Client: Which surface of the target does this nanobody cover?

Consultant: It covers a helix bearing hydrophobic side chains and lysines, a neighboring loop and strand, and the C-terminal tail of the bacterial UPF0102 protein AKG39_11105. The complexes are models and every outcome is a prediction drawn from them, so nothing here is measured.

Client: Here are the sequences, each numbered sequentially rather than by an antibody scheme.

Target: MKTQNYQKGQQGEELAVTFLTNANYRVLDRNYKRSTGEIDIVIQKEETIVFVEVKYRKNLKYGFPREAVNLSKQKRIGKTALWYLKEKKLFDVSVRFDVLEIYFEDDGKRVINHYENAFMLR

Starting nanobody: ELQLVESGGGLVQAGGSLTVSCAASGFIFSDSIMGWSRQAPGKERELVAYILTDGSTIYEDTVKGRFTISRDNAKNTLYLQMNSLKPEDTAMYYCARFRIGPNGKTYWGQGTQVTVSG

Computed backbone of the complex, before any changes:
């Protein structure tokens, strides 16, 4: 039981990458880390750079999407994204912050919800 | 008509201090992420610092501790206080306005020259 849950948690990021690739995004980076925080996945579609937060949840019974990325977490992701843009010299690009929610229903069905433009950097 | 006008550049001795400023108009300044970049002759442009709408800051490693970015939302003005200046800080310094989002676009000023001698 616990071993299957650990494997599902570790598989969550791989599922996210496969889902995003199948949606015609190009994966640029994974697990990008700076002292300001970390970004799970960086992808690109056309001229847009998308910073993706992957949330793995057992079920939706007690969770709401807007509570999954609070303002403090949004600021950490945003600062880390600014580091990414500076490091890669990406000055004139469109940017988006997405949340990819992955969970399993009680019957074992896998659900992936992609929330585009889930928050903005302020 | 968005405008970013830098001023305050000049010649300064190594170890000295200088403040450059940027007067902004044509947008809501207090809702914008602002920053400074610089470009030395023959080099690529580099980001020096960001300042976010809540006042938090991000600095390029080589200037951290020597430079201070700040903003005055009442005057729509961005500042860069540069201390302990080195010859390698010699560059054209550009004000930038960032819109980080789906329709985001960076706007740059015309720049102000900072030259550090000695």
């Amino acid at each position: 039981m616990k071993t299957q849950n650990y494997q599902k948690g570790q598989q969550g990021e791989e599922l996210a990458v496969t889902f995003l690739t199948n949606a015609n995004y190009r994966v640029l980076d994974r697990n990008y880390k700076r002292s300001t925080g970390e970004i799970d996945i960086v992808i690109q579609k056309e001229e847009t750079i998308v910073f993706v937060e992957v949330k793995y949840r057992k079920n939706l019974k007690y969770g709401f999407p807007r509570e999954a990325v609070n303002l403090s977490k949004q600021k950490r992701i945003g600062k880390t994204a600014l580091w990414y843009l500076k490091e890669k010299k990406l000055f004139d690009v469109s940017v988006r912050f997405d949340v990819l929610e992955i969970y399993f229903e009680d019957d074992g069905k896998r659900v992936i919800n992609h929330y585009e433009n889930a928050f903005m950097l302020r | 008509e968005l405008q970013l006008v830098e001023s305050g550049g000049g010649l300064v001795q190594a170890g000295g201090s200088l403040t450059v400023s940027c007067a902004a108009s044509g947008f809501i300044f207090s809702d914008s992420i602002m920053g400074w970049s610089r470009q030395a002759p023959g080099k690529e442009r580099e980001l020096v610092a960001y300042i976010l709408t809540d006042g938090s800051t991000i600095y390029e490693d080589t200037v951290k501790g020597r430079f201070t970015i700040s903003r005055d939302n009442a005057k729509n003005t961005l500042y860069l206080q540069m201390n302990s200046l080195k010859p390698e800080d010699t560059a054209m310094y550009y004000c930038a306005r960032f819109r980080i989002g789906p329709n985001g676009k960076t706007y740059w000023g015309q720049g102000t020259q900072v030259t550090v001698s000695g």

How do they meet?

Consultant: In the binder's CDR2, Tyr50, Leu52 and Ile58 gather around target Leu82, while binder Asp54 pairs with target Lys75. In CDR3, Ile100 lies against target Leu82, Val95 and Leu121. The framework reaches target Lys86, Lys89 and Phe91. This design is our first incumbent, the best so far, from which a candidate is made and against which it is judged. Mutations are always in the binder.

Client: What do Thr53Glu and Gly104Phe do?

Consultant: Predicted binding is sharply reduced. Thr53 only grazes target Arg122, as Gly104 does target Val93 and Ser94, and the candidate has no reliable pose. Phenylalanine may crowd the CDR3 turn, but the two mutations cannot be separated.

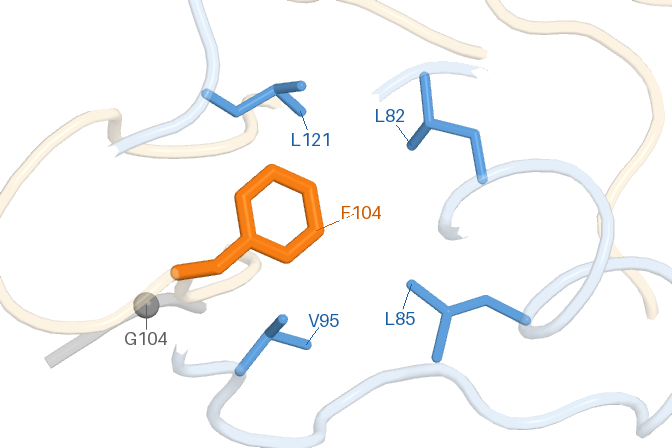
Gly104Phe, with the old residue gray, the new one orange, and target Leu82, Leu85, Val95 and Leu121 blue. Each close-up shows one of several predicted models, with close polar atoms joined by dashes; the discussion ignores those that don't recur across predictions.

Client: What about Asn103Gly?

Consultant: It is predicted to be neutral. Neither residue keeps a contact with the target from this CDR3 position, so the amide seems dispensable. The starting design stays.

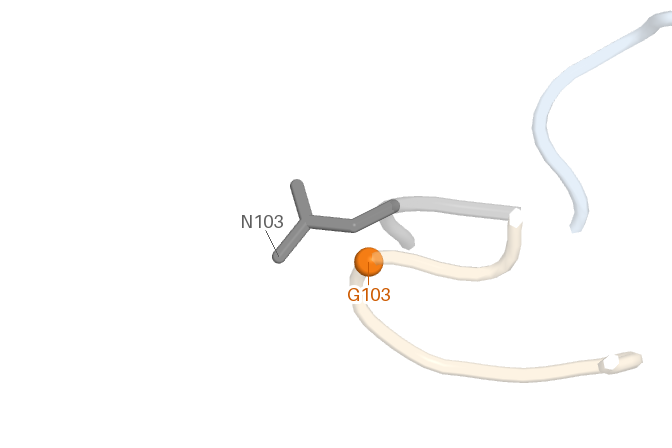
Asn103Gly, with no target residue near enough to draw.

Client: And Tyr50Ile with Pro102Ser?

Consultant: Predicted binding is essentially unchanged. Ile50 keeps target Leu82 and adds Phe91. Ser102 trades a backbone hydrogen bond to target Ser94 for one with Val95, and meets target Met120. Elsewhere contacts come and go, with binder Phe98 replacing Trp108 against target Phe91, so gains and losses may cancel. Neither mutation is kept.

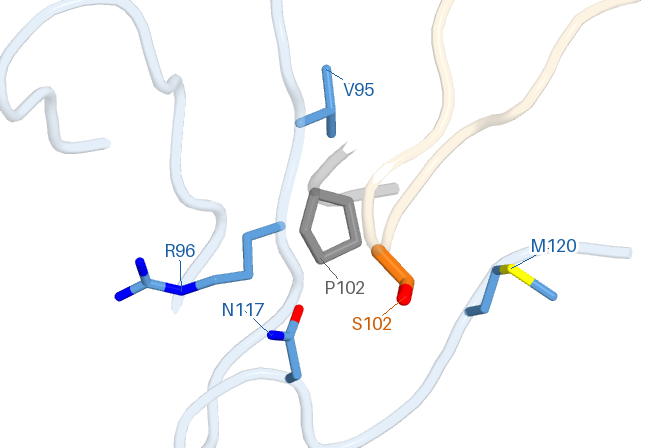
Pro102Ser beside target Val95, Arg96, Asn117 and Met120.

Client: How does Ile33Leu fare with Asn103Gly?

Consultant: Computed binding goes up, and both mutations enter the incumbent. Residue 33, in CDR1, moves from target Leu121 to Leu82, while Gly103 still has no lasting partner. The pose shifts: binder Arg45 meets target Phe91, binder Asp54 pairs with target Lys79, and binder Glu60 takes over target Lys89 from binder Glu44. Since Asn103Gly alone is neutral, leucine's different branching is the likelier cause.

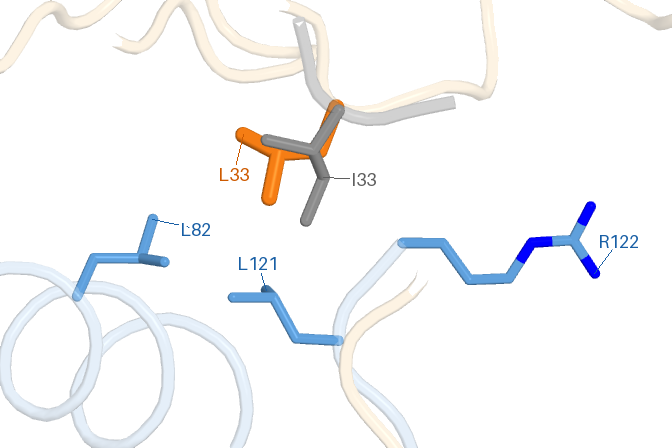
Ile33Leu among target Leu82, Leu121 and Arg122.

Client: What happens with Asp31Gln and Gly101Trp?

Consultant: They are predicted to be strongly deleterious. Asp31 lightly touches target Arg122, and Gly101 skims target Val95 and Met120. The candidate cannot be placed with confidence. A bulky indole may keep CDR3 off the strand, though the CDR1 mutation could also contribute.

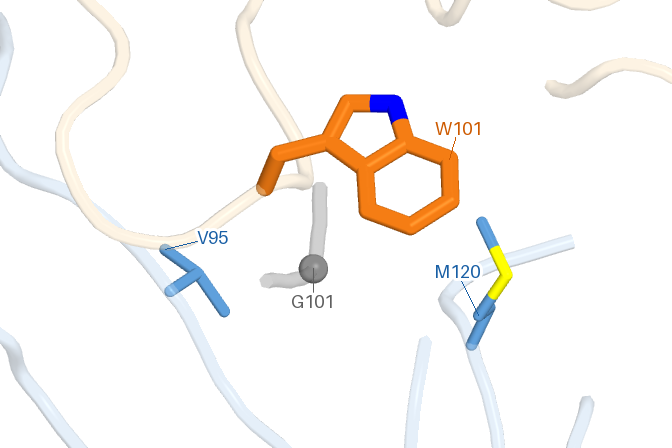
Gly101Trp next to target Val95 and Met120.

Client: And Ile58Met with Arg99Met?

Consultant: This candidate is inferior by the score. Met58 rests on target Leu82 and Trp83 as isoleucine does, and Met99 removes a positive charge near target Arg122. That ought to ease repulsion, but binder Glu60 loses its salt bridge to target Lys89, and flexible methionine may fit the helix less snugly.

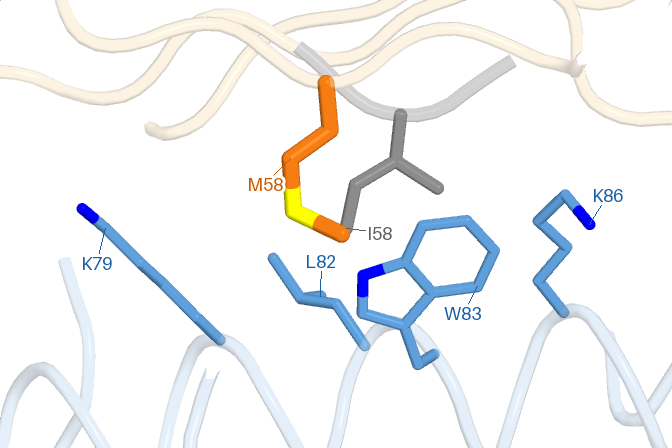
Ile58Met with target Lys79, Leu82, Trp83 and Lys86.

Client: What of Ser32Gln and Ile58Val?

Consultant: Computed binding goes down steeply. Gln32 loses serine's faint contact with target Arg122, and the shorter Val58 keeps target Trp83 but no longer reaches Leu82. The pose moves, binder Asp54 and Glu60 switch to other lysines, and binder Arg45 leaves target Phe91. Isoleucine's extra carbon may help seat CDR2, although neither mutation is tested alone.

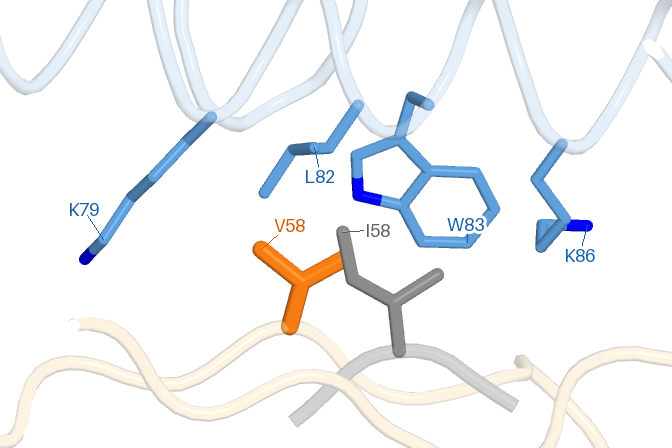
Ile58Val with target Lys79, Leu82, Trp83 and Lys86.

Client: How about Leu52Ile with Asp54Arg?

Consultant: Predicted binding is greatly reduced. In the incumbent, Leu52 lies against target Lys79 and Leu82, and Asp54 forms a salt bridge with that lysine. No dependable pose emerges for the candidate. Arginine facing a lysine-rich helix plausibly turns attraction into repulsion, and isoleucine may also disturb the packing.

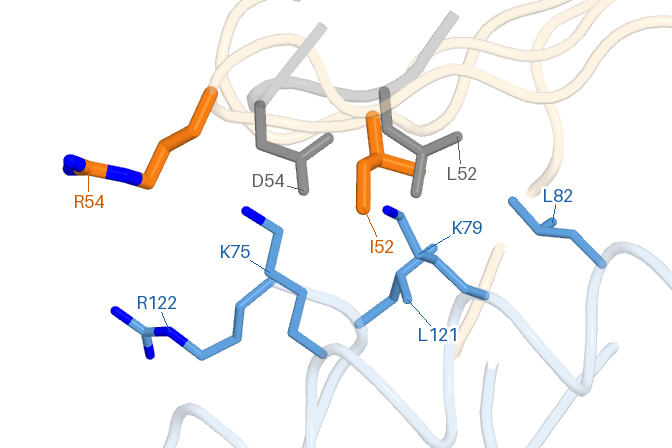
Leu52Ile and Asp54Arg near target Lys75, Lys79 and Leu82.

Client: What do Leu33Ile and Ile100Tyr give?

Consultant: Together they are predicted to be neutral, so the incumbent stands. Tyr100 keeps target Val95 and Leu121 and exchanges Phe97 for Leu82 and Leu85. Ile33 leaves target Leu82 for Leu121 and Arg122, and binder Glu60 loses target Lys89. Either both mutations matter little or their effects offset.

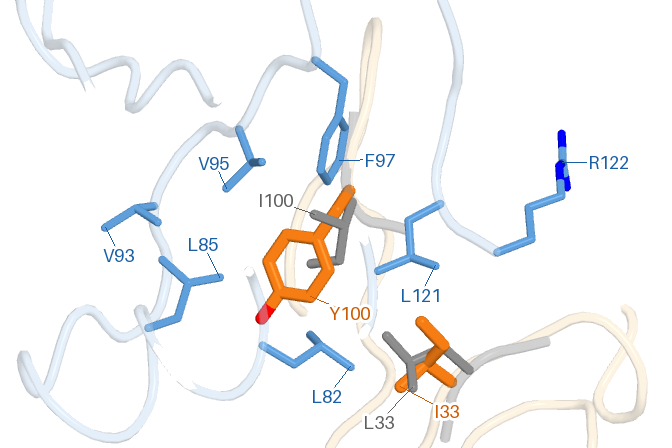
Ile100Tyr and Leu33Ile amid target Leu82, Leu85, Val95, Phe97, Leu121 and Arg122.

Client: And Arg99Ser with Gly101Arg?

Consultant: Computed binding goes down. Ser99 removes the charge near target Arg122 and just brushes Val95, while Arg101 leans on target Met120, which glycine only skims. However, binder Glu60 and Asp61 lose their salt bridges to target Lys89 and Lys86, and binder Ile100 leaves target Phe97. Those losses probably outweigh the local gain.

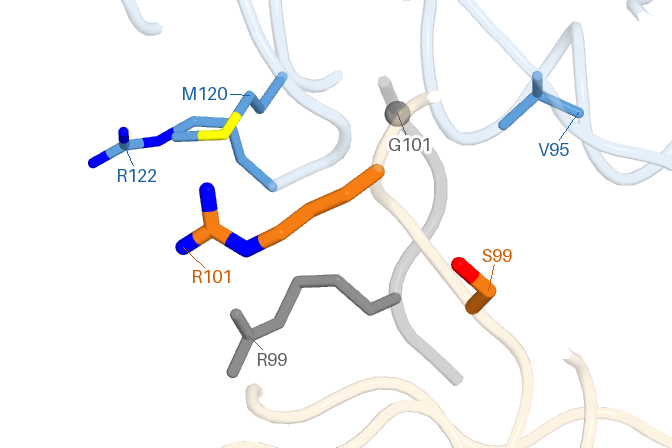
Gly101Arg and Arg99Ser beside target Val95, Met120 and Arg122.

Client: What follows from Phe98Met and Thr106Val?

Consultant: The candidate is far inferior by the score. Phe98 sits against target Phe91, and Thr106 is marginally in touch with target Asp92. Losing an aromatic partner or a hydroxyl could unsettle CDR3, but without a trustworthy pose the contacts cannot say which.

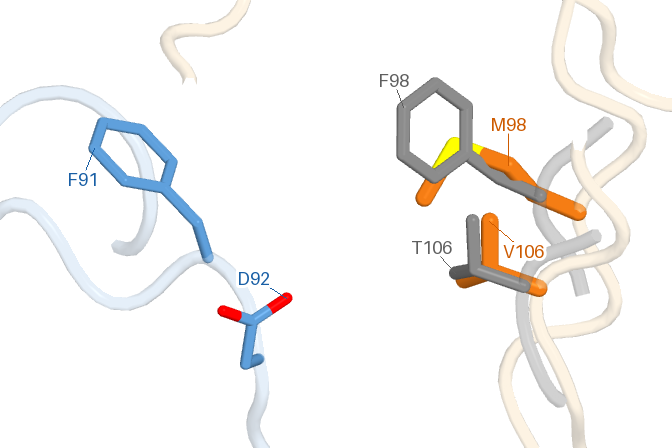
Thr106Val and Phe98Met near target Phe91 and Asp92.

Client: How do Tyr50Trp and Asp54Glu do?

Consultant: They are predicted to be deleterious. Trp50 keeps target Leu82 and adds Lys86, and Glu54 preserves the salt bridge to target Lys79. Yet binder Arg45 and Trp108 both leave target Phe91, and binder Glu60 parts from target Lys89. Larger CDR2 side chains may lever the framework away.

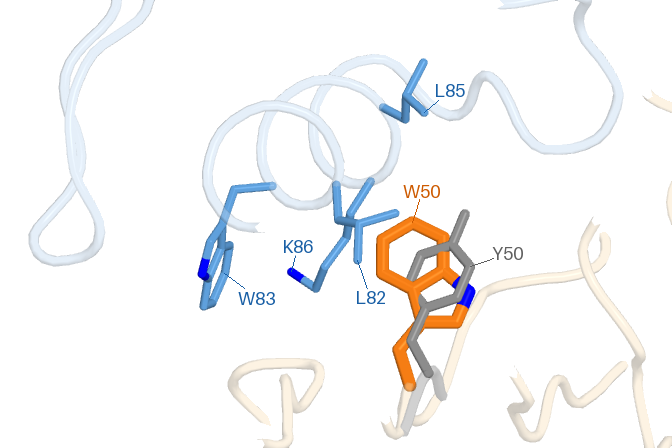
Tyr50Trp with target Leu82, Trp83, Leu85 and Lys86.

Client: And Phe98Asp alone?

Consultant: Predicted binding is reduced. Residue 98 gives up target Phe91 for a salt bridge with target Lys86. The binder repositions, its Leu33 and Leu52 coming off target Leu82 and its Arg45 off target Phe91. New charge pairs, including binder Glu44 with target Lys89, apparently cannot repay the lost hydrophobic packing.

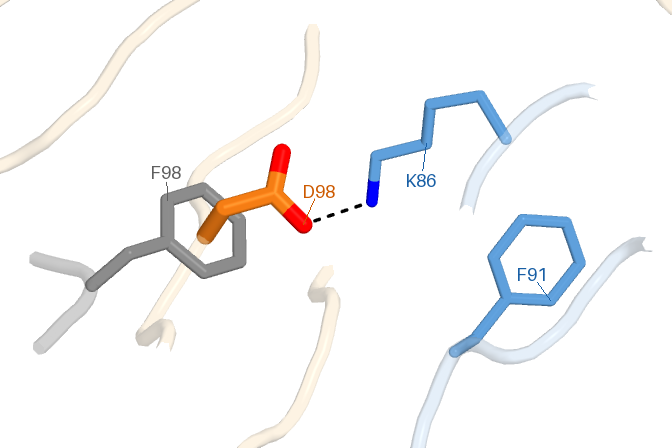
Phe98Asp beside target Lys86 and Phe91.

Client: What does Ile100Tyr do by itself?

Consultant: It is predicted to be beneficial, and it joins the incumbent. Isoleucine contacts target Val95, Phe97 and Leu121. Tyrosine gives up Phe97 but also reaches target Leu82, Leu85 and Phe91. It retains the backbone hydrogen bond with target Leu121 and adds a bond to the backbone of target Phe91, so a ring with a polar tip seems to suit this pocket. Comparison with the neutral pairing of Ile100Tyr and Leu33Ile also supports leucine at binder position 33.

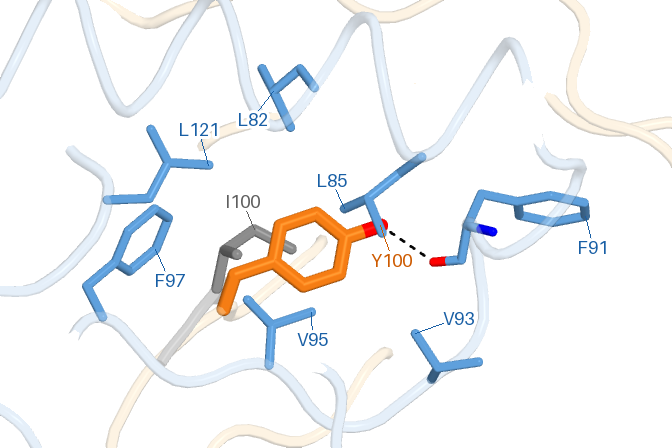
Ile100Tyr among target Leu82, Leu85, Phe91, Val95, Phe97 and Leu121.

Client: What about Tyr50Ile with Ser56Gln?

Consultant: Computed binding goes down sharply. Ile50 still meets target Leu82, and Gln56 keeps serine's hydrogen bond to target Lys79 while also lying along it. Binder Tyr100 loses its packing against target Phe91, but that hardly explains so large a drop. Tyr50Ile also appears in an earlier neutral pair, so Gln56 or the changed background may matter.

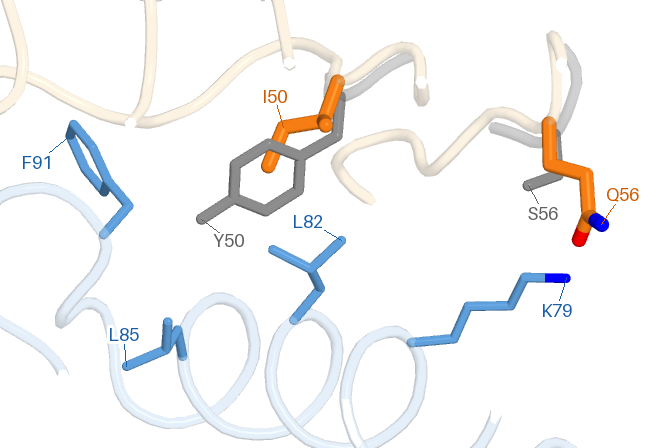
Tyr50Ile and Ser56Gln with target Lys79, Leu82, Leu85 and Phe91.

Client: And Thr53Ser?

Consultant: Predicted binding is about unchanged, and threonine stays. Either side chain only grazes target Arg122, so the methyl group appears to contribute little.

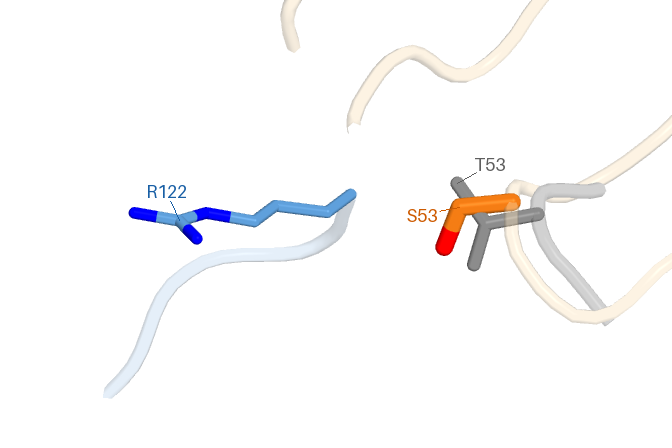
Thr53Ser near target Arg122.

Client: How do Arg99Glu and Pro102Ala fare?

Consultant: The candidate is superior by the score and becomes the incumbent. Arg99 has no stable contact at this stage, and Glu99 just brushes target Met120. Pro102 rests on target Asn117 and Met120, whereas Ala102 meets target Arg96 and Asn117, hydrogen bonding to the latter through its backbone. Binder Leu33 also gains target Leu121. Removing proline may let the loop settle, and an acid may suit this basic surface, but neither mutation can take sole credit.

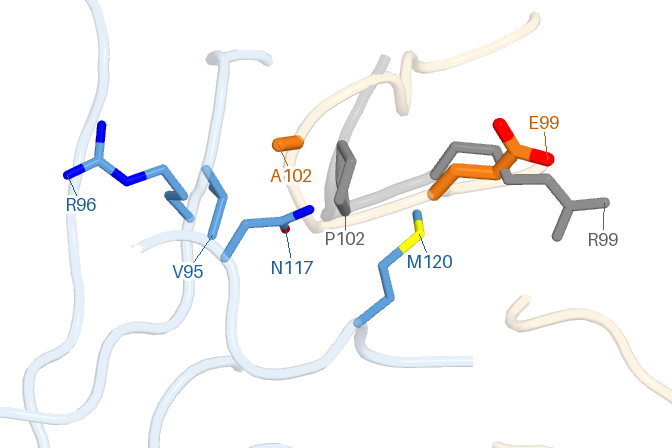
Pro102Ala and Arg99Glu beside target Val95, Arg96, Asn117 and Met120.

Client: What do Ser56Gly and Tyr100Ala do?

Consultant: They are predicted to be severely deleterious. Ser56 has only a glancing contact with target Lys79 in this incumbent, while Tyr100 spans the pocket from target Leu82 to Leu121. The candidate has no convincing pose. Emptying that pocket is the likelier cause, though glycine could also loosen CDR2.

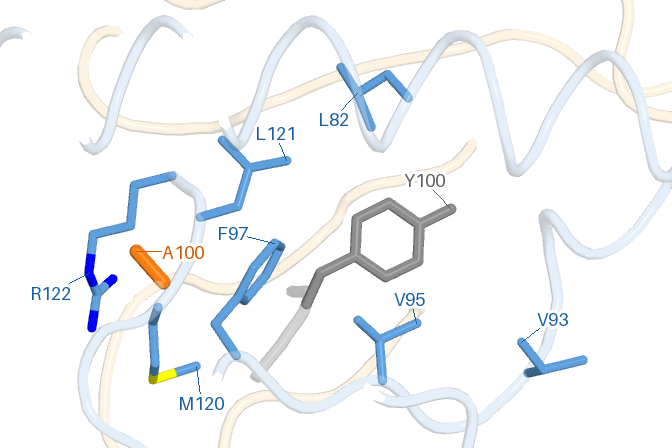
Tyr100Ala laid onto the earlier design's pose, with target Leu82, Val93, Val95, Phe97 and Leu121.

Client: Which design is best overall?

Consultant: It is the one carrying Ile33Leu, Arg99Glu, Ile100Tyr, Pro102Ala and Asn103Gly. Its predicted binding is greatly improved over the start, and its interface is modeled with confidence.

Final nanobody: ELQLVESGGGLVQAGGSLTVSCAASGFIFSDSLMGWSRQAPGKERELVAYILTDGSTIYEDTVKGRFTISRDNAKNTLYLQMNSLKPEDTAMYYCARFEYGAGGKTYWGQGTQVTVSG

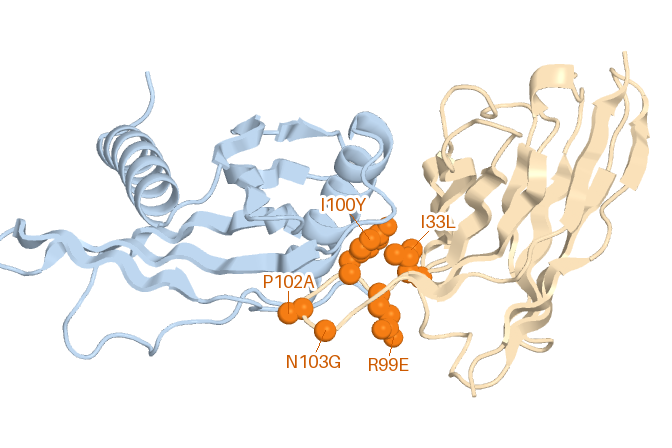
The whole final complex, with the target pale blue, the binder pale orange, and side chains that differ from the start as orange spheres.

Client: So what does this target want from a binder?

Consultant: The predictions favor a hydrophobic center with an acidic rim. At the center, tyrosine at binder position 100 fills the space among target Leu82, Leu85, Phe91, Val95 and Leu121 and hydrogen bonds to the target's backbone. Binder Leu33, Tyr50, Leu52 and Ile58 surround target Leu82, while the binder's aromatic Phe98 joins framework Arg45, Leu47 and Trp108 around target Phe91. At the rim, binder Asp54, Glu60 and Asp61 pair with target Lys79, Lys89 and Lys86, respectively. Small residues at binder positions 101 and 102 appear to let the backbone bond to target Val95 and Asn117, with Ala102 favored in company with Glu99. Binder positions 53 and 103 tolerate serine and glycine, respectively.

The predictions disfavor trading Phe98 for a charge, even one that makes a salt bridge. On the less certain evidence of paired mutations, they also disfavor shrinking Tyr100 to alanine, replacing Ile58, enlarging the CDR2 residues that face the helix, putting a positive charge at binder position 54, and adding bulk at binder Gly101 or Gly104.